# Reading a nanobody interface on DNA primase

A tyrosine on one strand of DNA primase from Oscillospiraceae lies against the CDR2 loop of a 119-residue nanobody. Nearby, CDR3 meets the target's helices. All structures and binding changes here are computed predictions; none has been measured.

The target, possibly one domain of the protein: MYRHYPEELIEEIRISNDILSVVGEYVKLERKGKNYFGLCPFHSEKTPSFSVDPSKQLYYCFGCGKGGSVIQFVMDAENLDYIEAIKLLAERARIQLPEGSSEEERNIARKSRSF

The starting binder: EVQLQESGGGLVQAGGSLRLSCAASGRTSLILAVGWFRQAPGKEREFVAEINLYPGQTYYADSVKGRFTISRDNAKNTVYLQMNSLKPEDTAVYYCAAKSIDYPEYGYWGQGTQVTVSS

Numbering runs sequentially along each chain, without an antibody scheme. Replacements are always in the binder, and each candidate is built on and compared with the incumbent, the best design so far.

## 1. Y54E+E105G

In CDR2, Y54 hydrogen-bonds to target S51 and packs against D53, K56, L58, Y59 and Y60. In CDR3, E105 grazes target Y2. If both are replaced, does predicted binding suffer?

Result: Yes, severely.

No reliable bound structure emerges. Trading a ring for a carboxylate near target D53 may hurt, but so may the glycine.

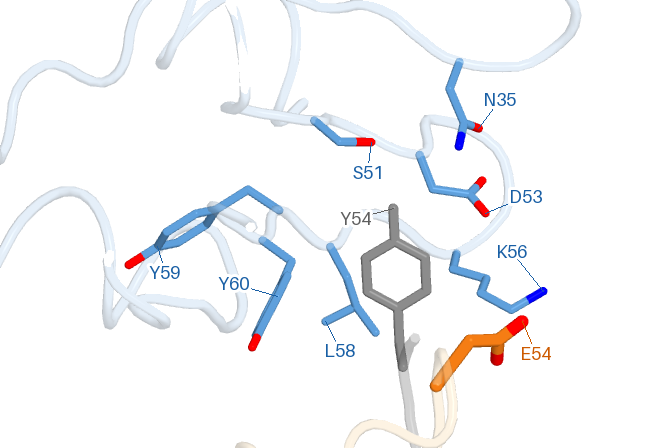
Y54E laid onto the earlier pose near target S51, D53 and Y60, with the old side chain gray, the new one orange and target residues blue. Each close-up shows one of several predicted models, with close polar atoms joined by dashes; the description keeps to bonds found in a majority of the models.

## 2. Y54W

Y54, with its hydrogen bond to target S51, now changes alone. Is the prediction better, worse or a tie?

Result: Better. Y54W enters the incumbent.

W54 keeps the packing from target D53 to Y60 but gives up the hydrogen bond, and binder E1 nears the like-charged target E7. The broader ring probably covers this patch well enough to offset both.

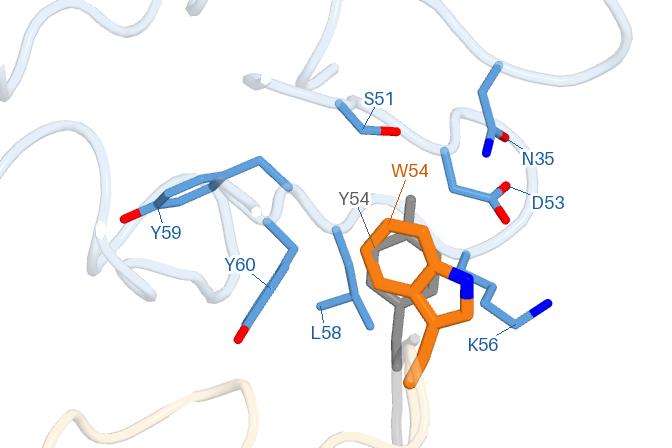
Y54W beside target D53, K56, L58, Y59 and Y60.

## 3. I101S+P104G

In CDR3, I101 rests on target R14 and makes a backbone hydrogen bond to S69, while P104 rests on target M75 and Y82. Is this a predicted gain, loss or neutral change?

Result: A loss.

Hydrogen bonds form with target S69 and Q72, but both side chains' packing disappears, and binder D102 leaves target I10 and Y82 for S69 and I71. The new polar contacts apparently cannot make up for the nonpolar ones.

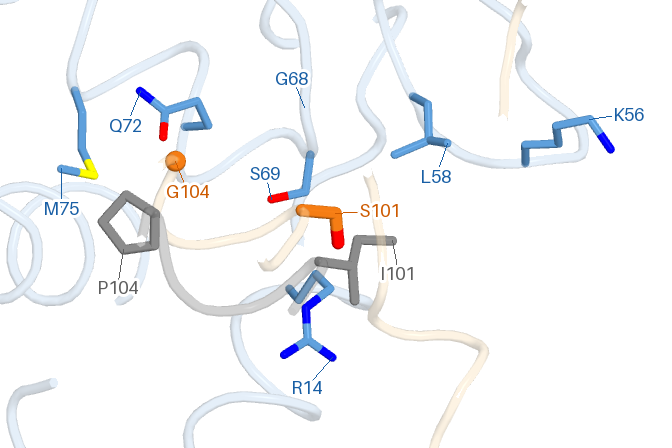
I101S+P104G near target R14, S69, Q72 and M75.

## 4. I101E+P104F

The same residues, lying on target R14 and on M75 and Y82, receive a charge and an aromatic ring. Is modelled binding worse or better?

Result: Much worse.

The model cannot place this binder reliably. Glutamate might seem to suit target R14, but the pair may disturb the loop's fit.

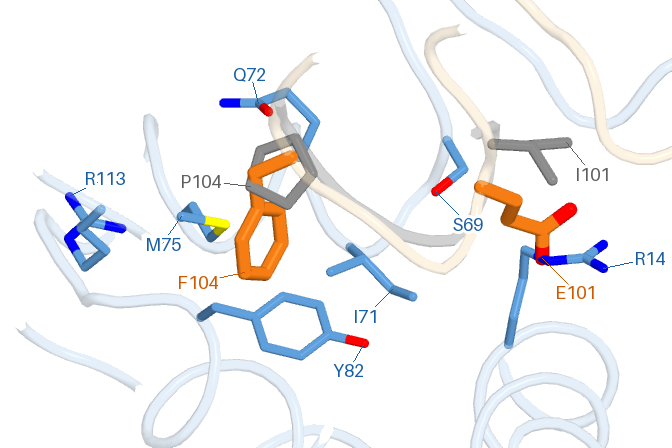
I101E+P104F laid onto the earlier pose near target R14, M75 and Y82.

## 5. Y108E

Y108 in CDR3 only brushes target E7. Suppose we need predicted binding at least as good as the incumbent's: does this candidate qualify?

Result: Yes, it roughly matches, though the incumbent stays.

E108 forms a salt bridge with target R3, which binder Y103 now also touches. A peripheral charge pair may earn little because water competes for both partners.

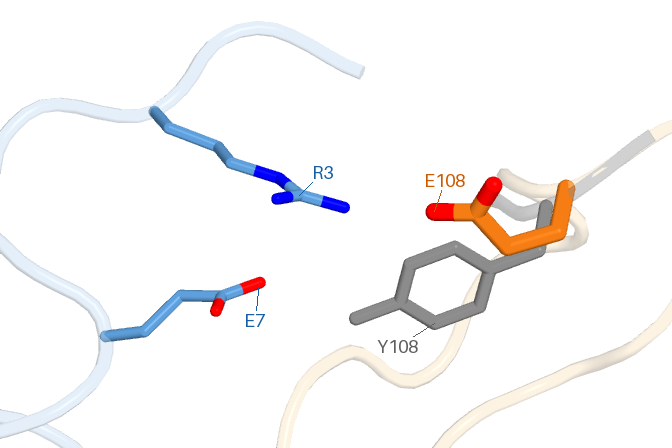
Y108E beside target R3 and E7.

## 6. N52G+P104V

N52 in CDR2 skims target Y60, and P104 lies on target M75 and Y82. Would these replacements weaken computed binding?

Result: Yes, greatly.

No dependable pose remains. Valine is nonpolar but lacks proline's backbone constraint, and glycine may loosen CDR2; either could be responsible.

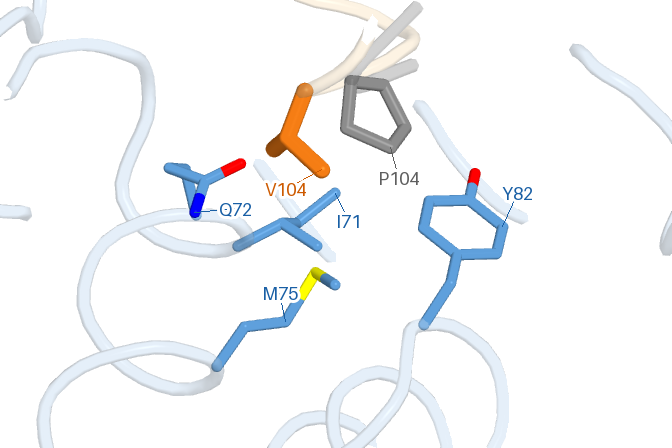
P104V near target I71, Q72, M75 and Y82.

## 7. L32P

L32 in CDR1 packs against target L58 and G68. Which tag fits the prediction: better, worse or tie?

Result: Worse.

P32 keeps target L58 but loses G68. Leucine's longer reach probably lets it span both.

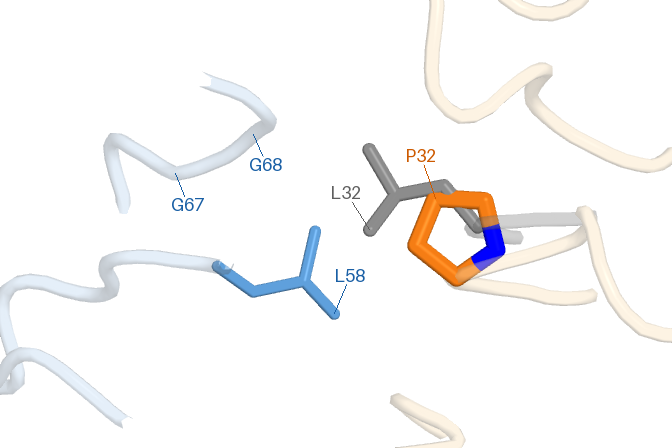
L32P beside target L58, G67 and G68.

## 8. P55Y

P55 in CDR2 sits against target Y60 and F62. Should we expect gain, loss or no change?

Result: A predicted loss.

Y55 touches the same rings, but binder W54 loses target D53, Y59 and Y60. Proline likely holds the loop so that its neighbour can seat.

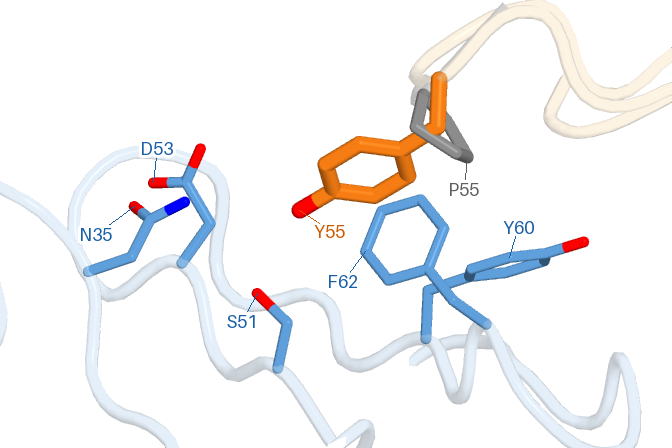
P55Y near target D53, Y60 and F62.

## 9. L32S+D102A

L32 covers target L58 and G68. In CDR3, D102 packs on target I10 and R14, forms a salt bridge with R14 and hydrogen-bonds through the backbone to Y82. Is predicted binding better or worse?

Result: Worse.

S32 makes no lasting contact, and A102 keeps only the backbone bond. Lost packing and the lost salt bridge may both contribute.

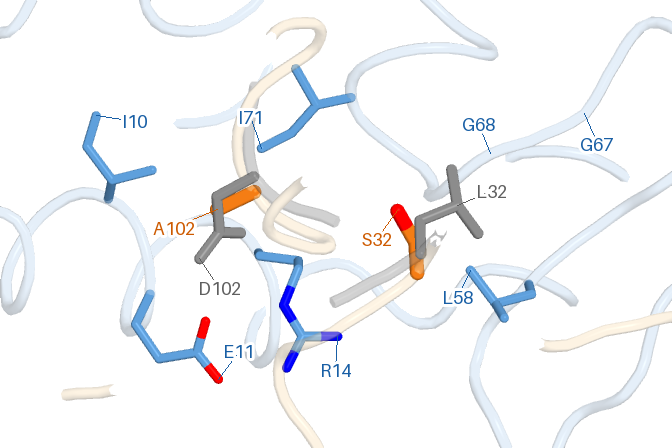
L32S+D102A near target I10, R14, L58 and G68.

## 10. I101F+P104G

I101 meets target R14 and S69; P104 meets target M75 and Y82. Does this candidate at least equal the incumbent in prediction?

Result: No, it falls far short.

Its pose is uncertain. Candidate 3 also carries P104G yet keeps a pose, suggesting that phenylalanine fits position 101 less well than serine in this setting.

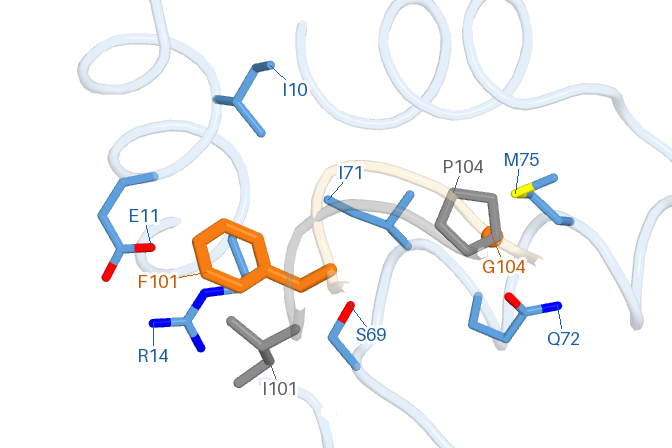
I101F+P104G near target R14, S69 and M75.

## 11. W54Y+E105G

W54 covers target D53, K56 and L58 through Y60, while E105 lightly touches the target's chain ends. Does modelled binding suffer?

Result: Yes, badly.

No trustworthy complex forms. This is simply the starting design plus E105G, so suspicion falls on the glycine, which may destabilize CDR3; the faint contacts do not explain it. Candidate 1 therefore cannot be blamed on Y54E alone.

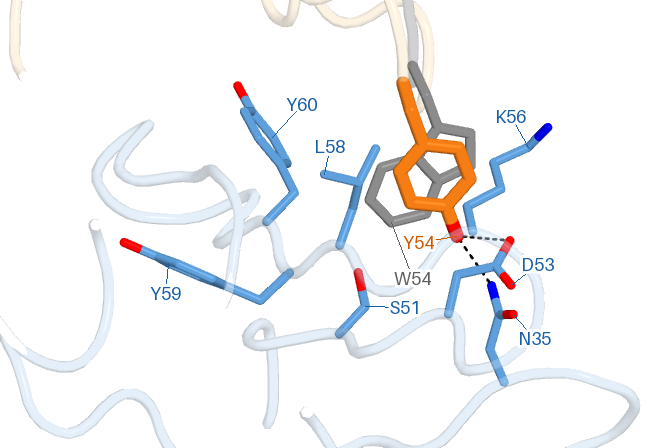
W54Y beside target S51, D53, L58 and Y60.

## 12. Y103N+Y108L

In CDR3, Y103 leans on target Y82, and Y108 hardly reaches target E7. Is the forecast better, worse or a tie?

Result: Far worse.

N103 still touches target Y82, L108 has no stable partner, and binder P104 gains target Q72 while D102 loses its packing on R14. Since position 108 tolerates glutamate, losing the ring at 103 is the likelier cause, though it is not isolated.

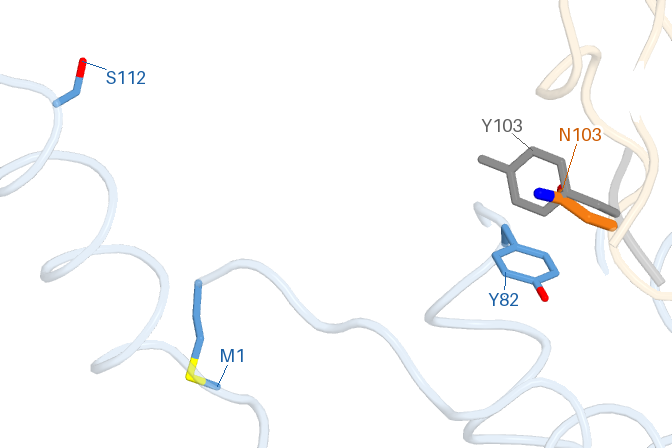
Y103N near target M1, Y82 and S112.

## 13. N52Y+Y108S

N52 and Y108 make only glancing contact, with target Y60 and E7 respectively. Is the computed change a gain, a loss or neutral?

Result: A gain. Both replacements enter the incumbent.

Y52 packs against target Y60, S108 has no steady contact, and binder Y103 reaches target R3. That last contact also appears in the neutral candidate 5, so the new ring is the more plausible source, although the replacements are untested separately.

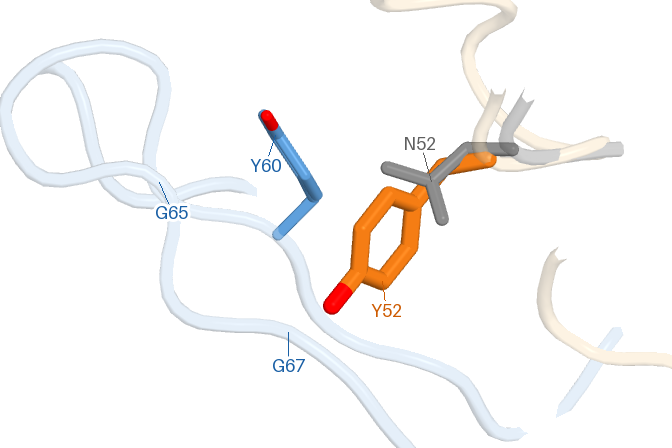
N52Y beside target Y60, G65 and G67.

## 14. P55D

P55 nestles against target Y60 and F62. Is predicted binding worse or better with aspartate?

Result: Much worse.

The binder has no convincing placement. As with tyrosine, proline's constraint is gone, and a charge facing aromatic rings probably adds to the cost.

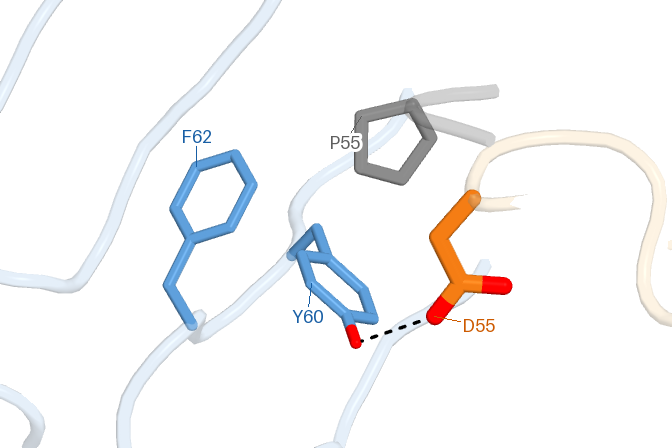
P55D beside target Y60 and F62.

## 15. Y103H+P104F

Y103 now packs on target M1, R3 and Y82, and P104 on target M1, M75 and Y82. Does this pair meet the incumbent's predicted standard?

Result: No, it misses widely.

The pose is unreliable, as in candidate 4, which shares P104F. A bulky ring may not fit there, but histidine could also contribute.

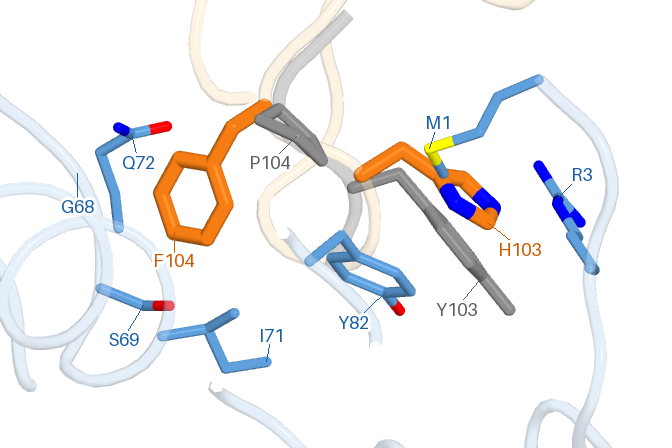
Y103H+P104F laid onto the earlier pose near target M1, R3, Q72 and Y82.

## 16. L32S+Y103E

L32 contacts target L58 and G68; Y103 contacts target M1, R3 and Y82. Would predicted binding suffer with two polar side chains?

Result: Yes, heavily.

The model settles on no credible complex. Removing packing from two loops at once is a plausible cause.

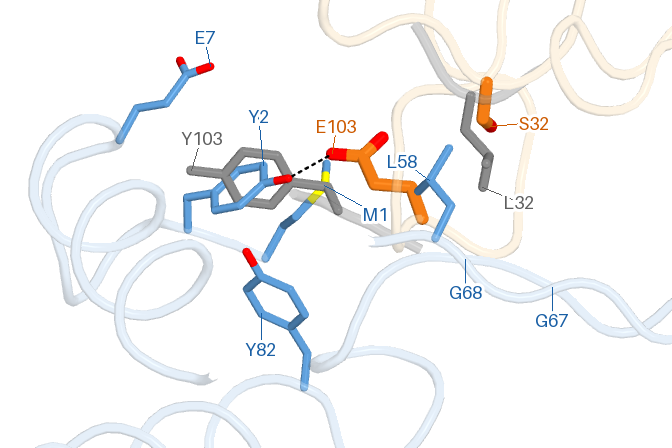
L32S+Y103E near target M1, L58, G68 and Y82.

## 17. Y52F+Y59F

Binder Y52 and Y59, both in CDR2, pack on target Y60, and Y59 also hydrogen-bonds to it. Without their hydroxyls, is the prediction better, worse or tied?

Result: Better. Both replacements enter the incumbent.

F52 adds target G67 to its contact with Y60, while F59 keeps its packing without the hydrogen bond. Plain rings may be cheaper to bury here, though neither can take the credit alone.

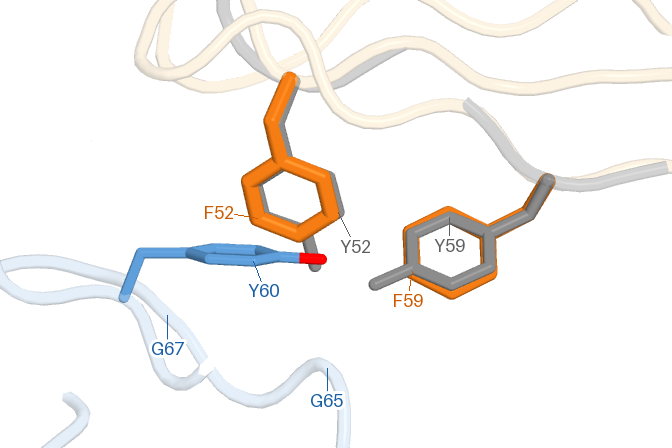
Y52F+Y59F around target Y60, G65 and G67.

## 18. R27K+Q57G

R27 in CDR1 forms a salt bridge with target E11, and Q57 in CDR2 packs on target Y60. Is this a predicted gain, loss or neutral change?

Result: About neutral. The incumbent stays.

K27 holds no steady contact, and G57 only grazes target Y60. Both original contacts appear dispensable, unless opposing effects cancel.

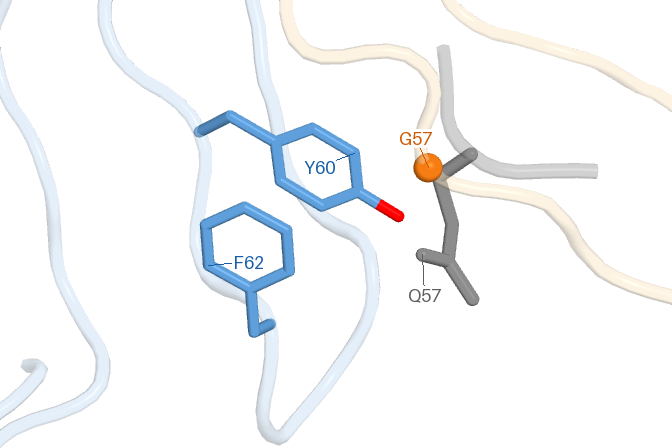
Q57G near target Y60 and F62.

## What this target asks of a binder

Candidate 17 is the best design, carrying N52F, Y54W, Y59F and Y108S. It has a confidently modelled interface and is predicted to bind far better than the start.

Its sequence: EVQLQESGGGLVQAGGSLRLSCAASGRTSLILAVGWFRQAPGKEREFVAEIFLWPGQTFYADSVKGRFTISRDNAKNTVYLQMNSLKPEDTAVYYCAAKSIDYPEYGSWGQGTQVTVSS

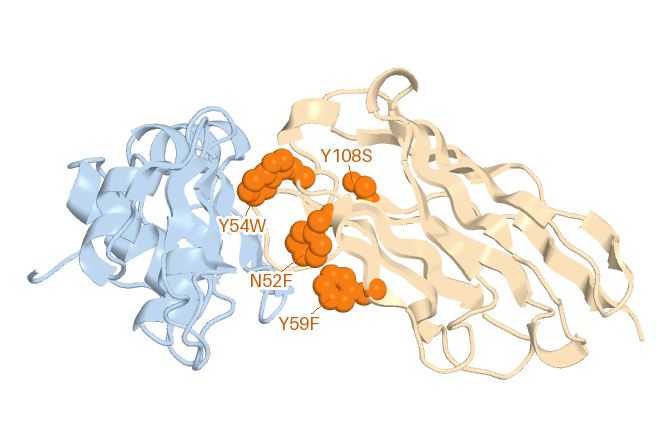
The final complex, with the target pale blue, the binder pale orange and side chains that differ from the start as orange spheres.

The predictions favor aromatic packing from CDR2: tryptophan at 54 across the target's strand patch, and phenylalanines at 52 and 59 against target Y60. They favor keeping P55 beside target Y60 and F62, and L32 spanning target L58 and G68.

In CDR3 they favor I101 and acidic D102 at target R14, aromatic Y103 at target Y82, and compact P104 at target M75 and Y82, although all this evidence comes from paired replacements. Binder positions 27, 57 and 108 look more forgiving.

The predictions argue against replacing the prolines at 55 and 104, putting glycine at 105, or trading established packing for small or charged side chains. An extra hydrogen bond or salt bridge is not by itself a sign of stronger predicted binding.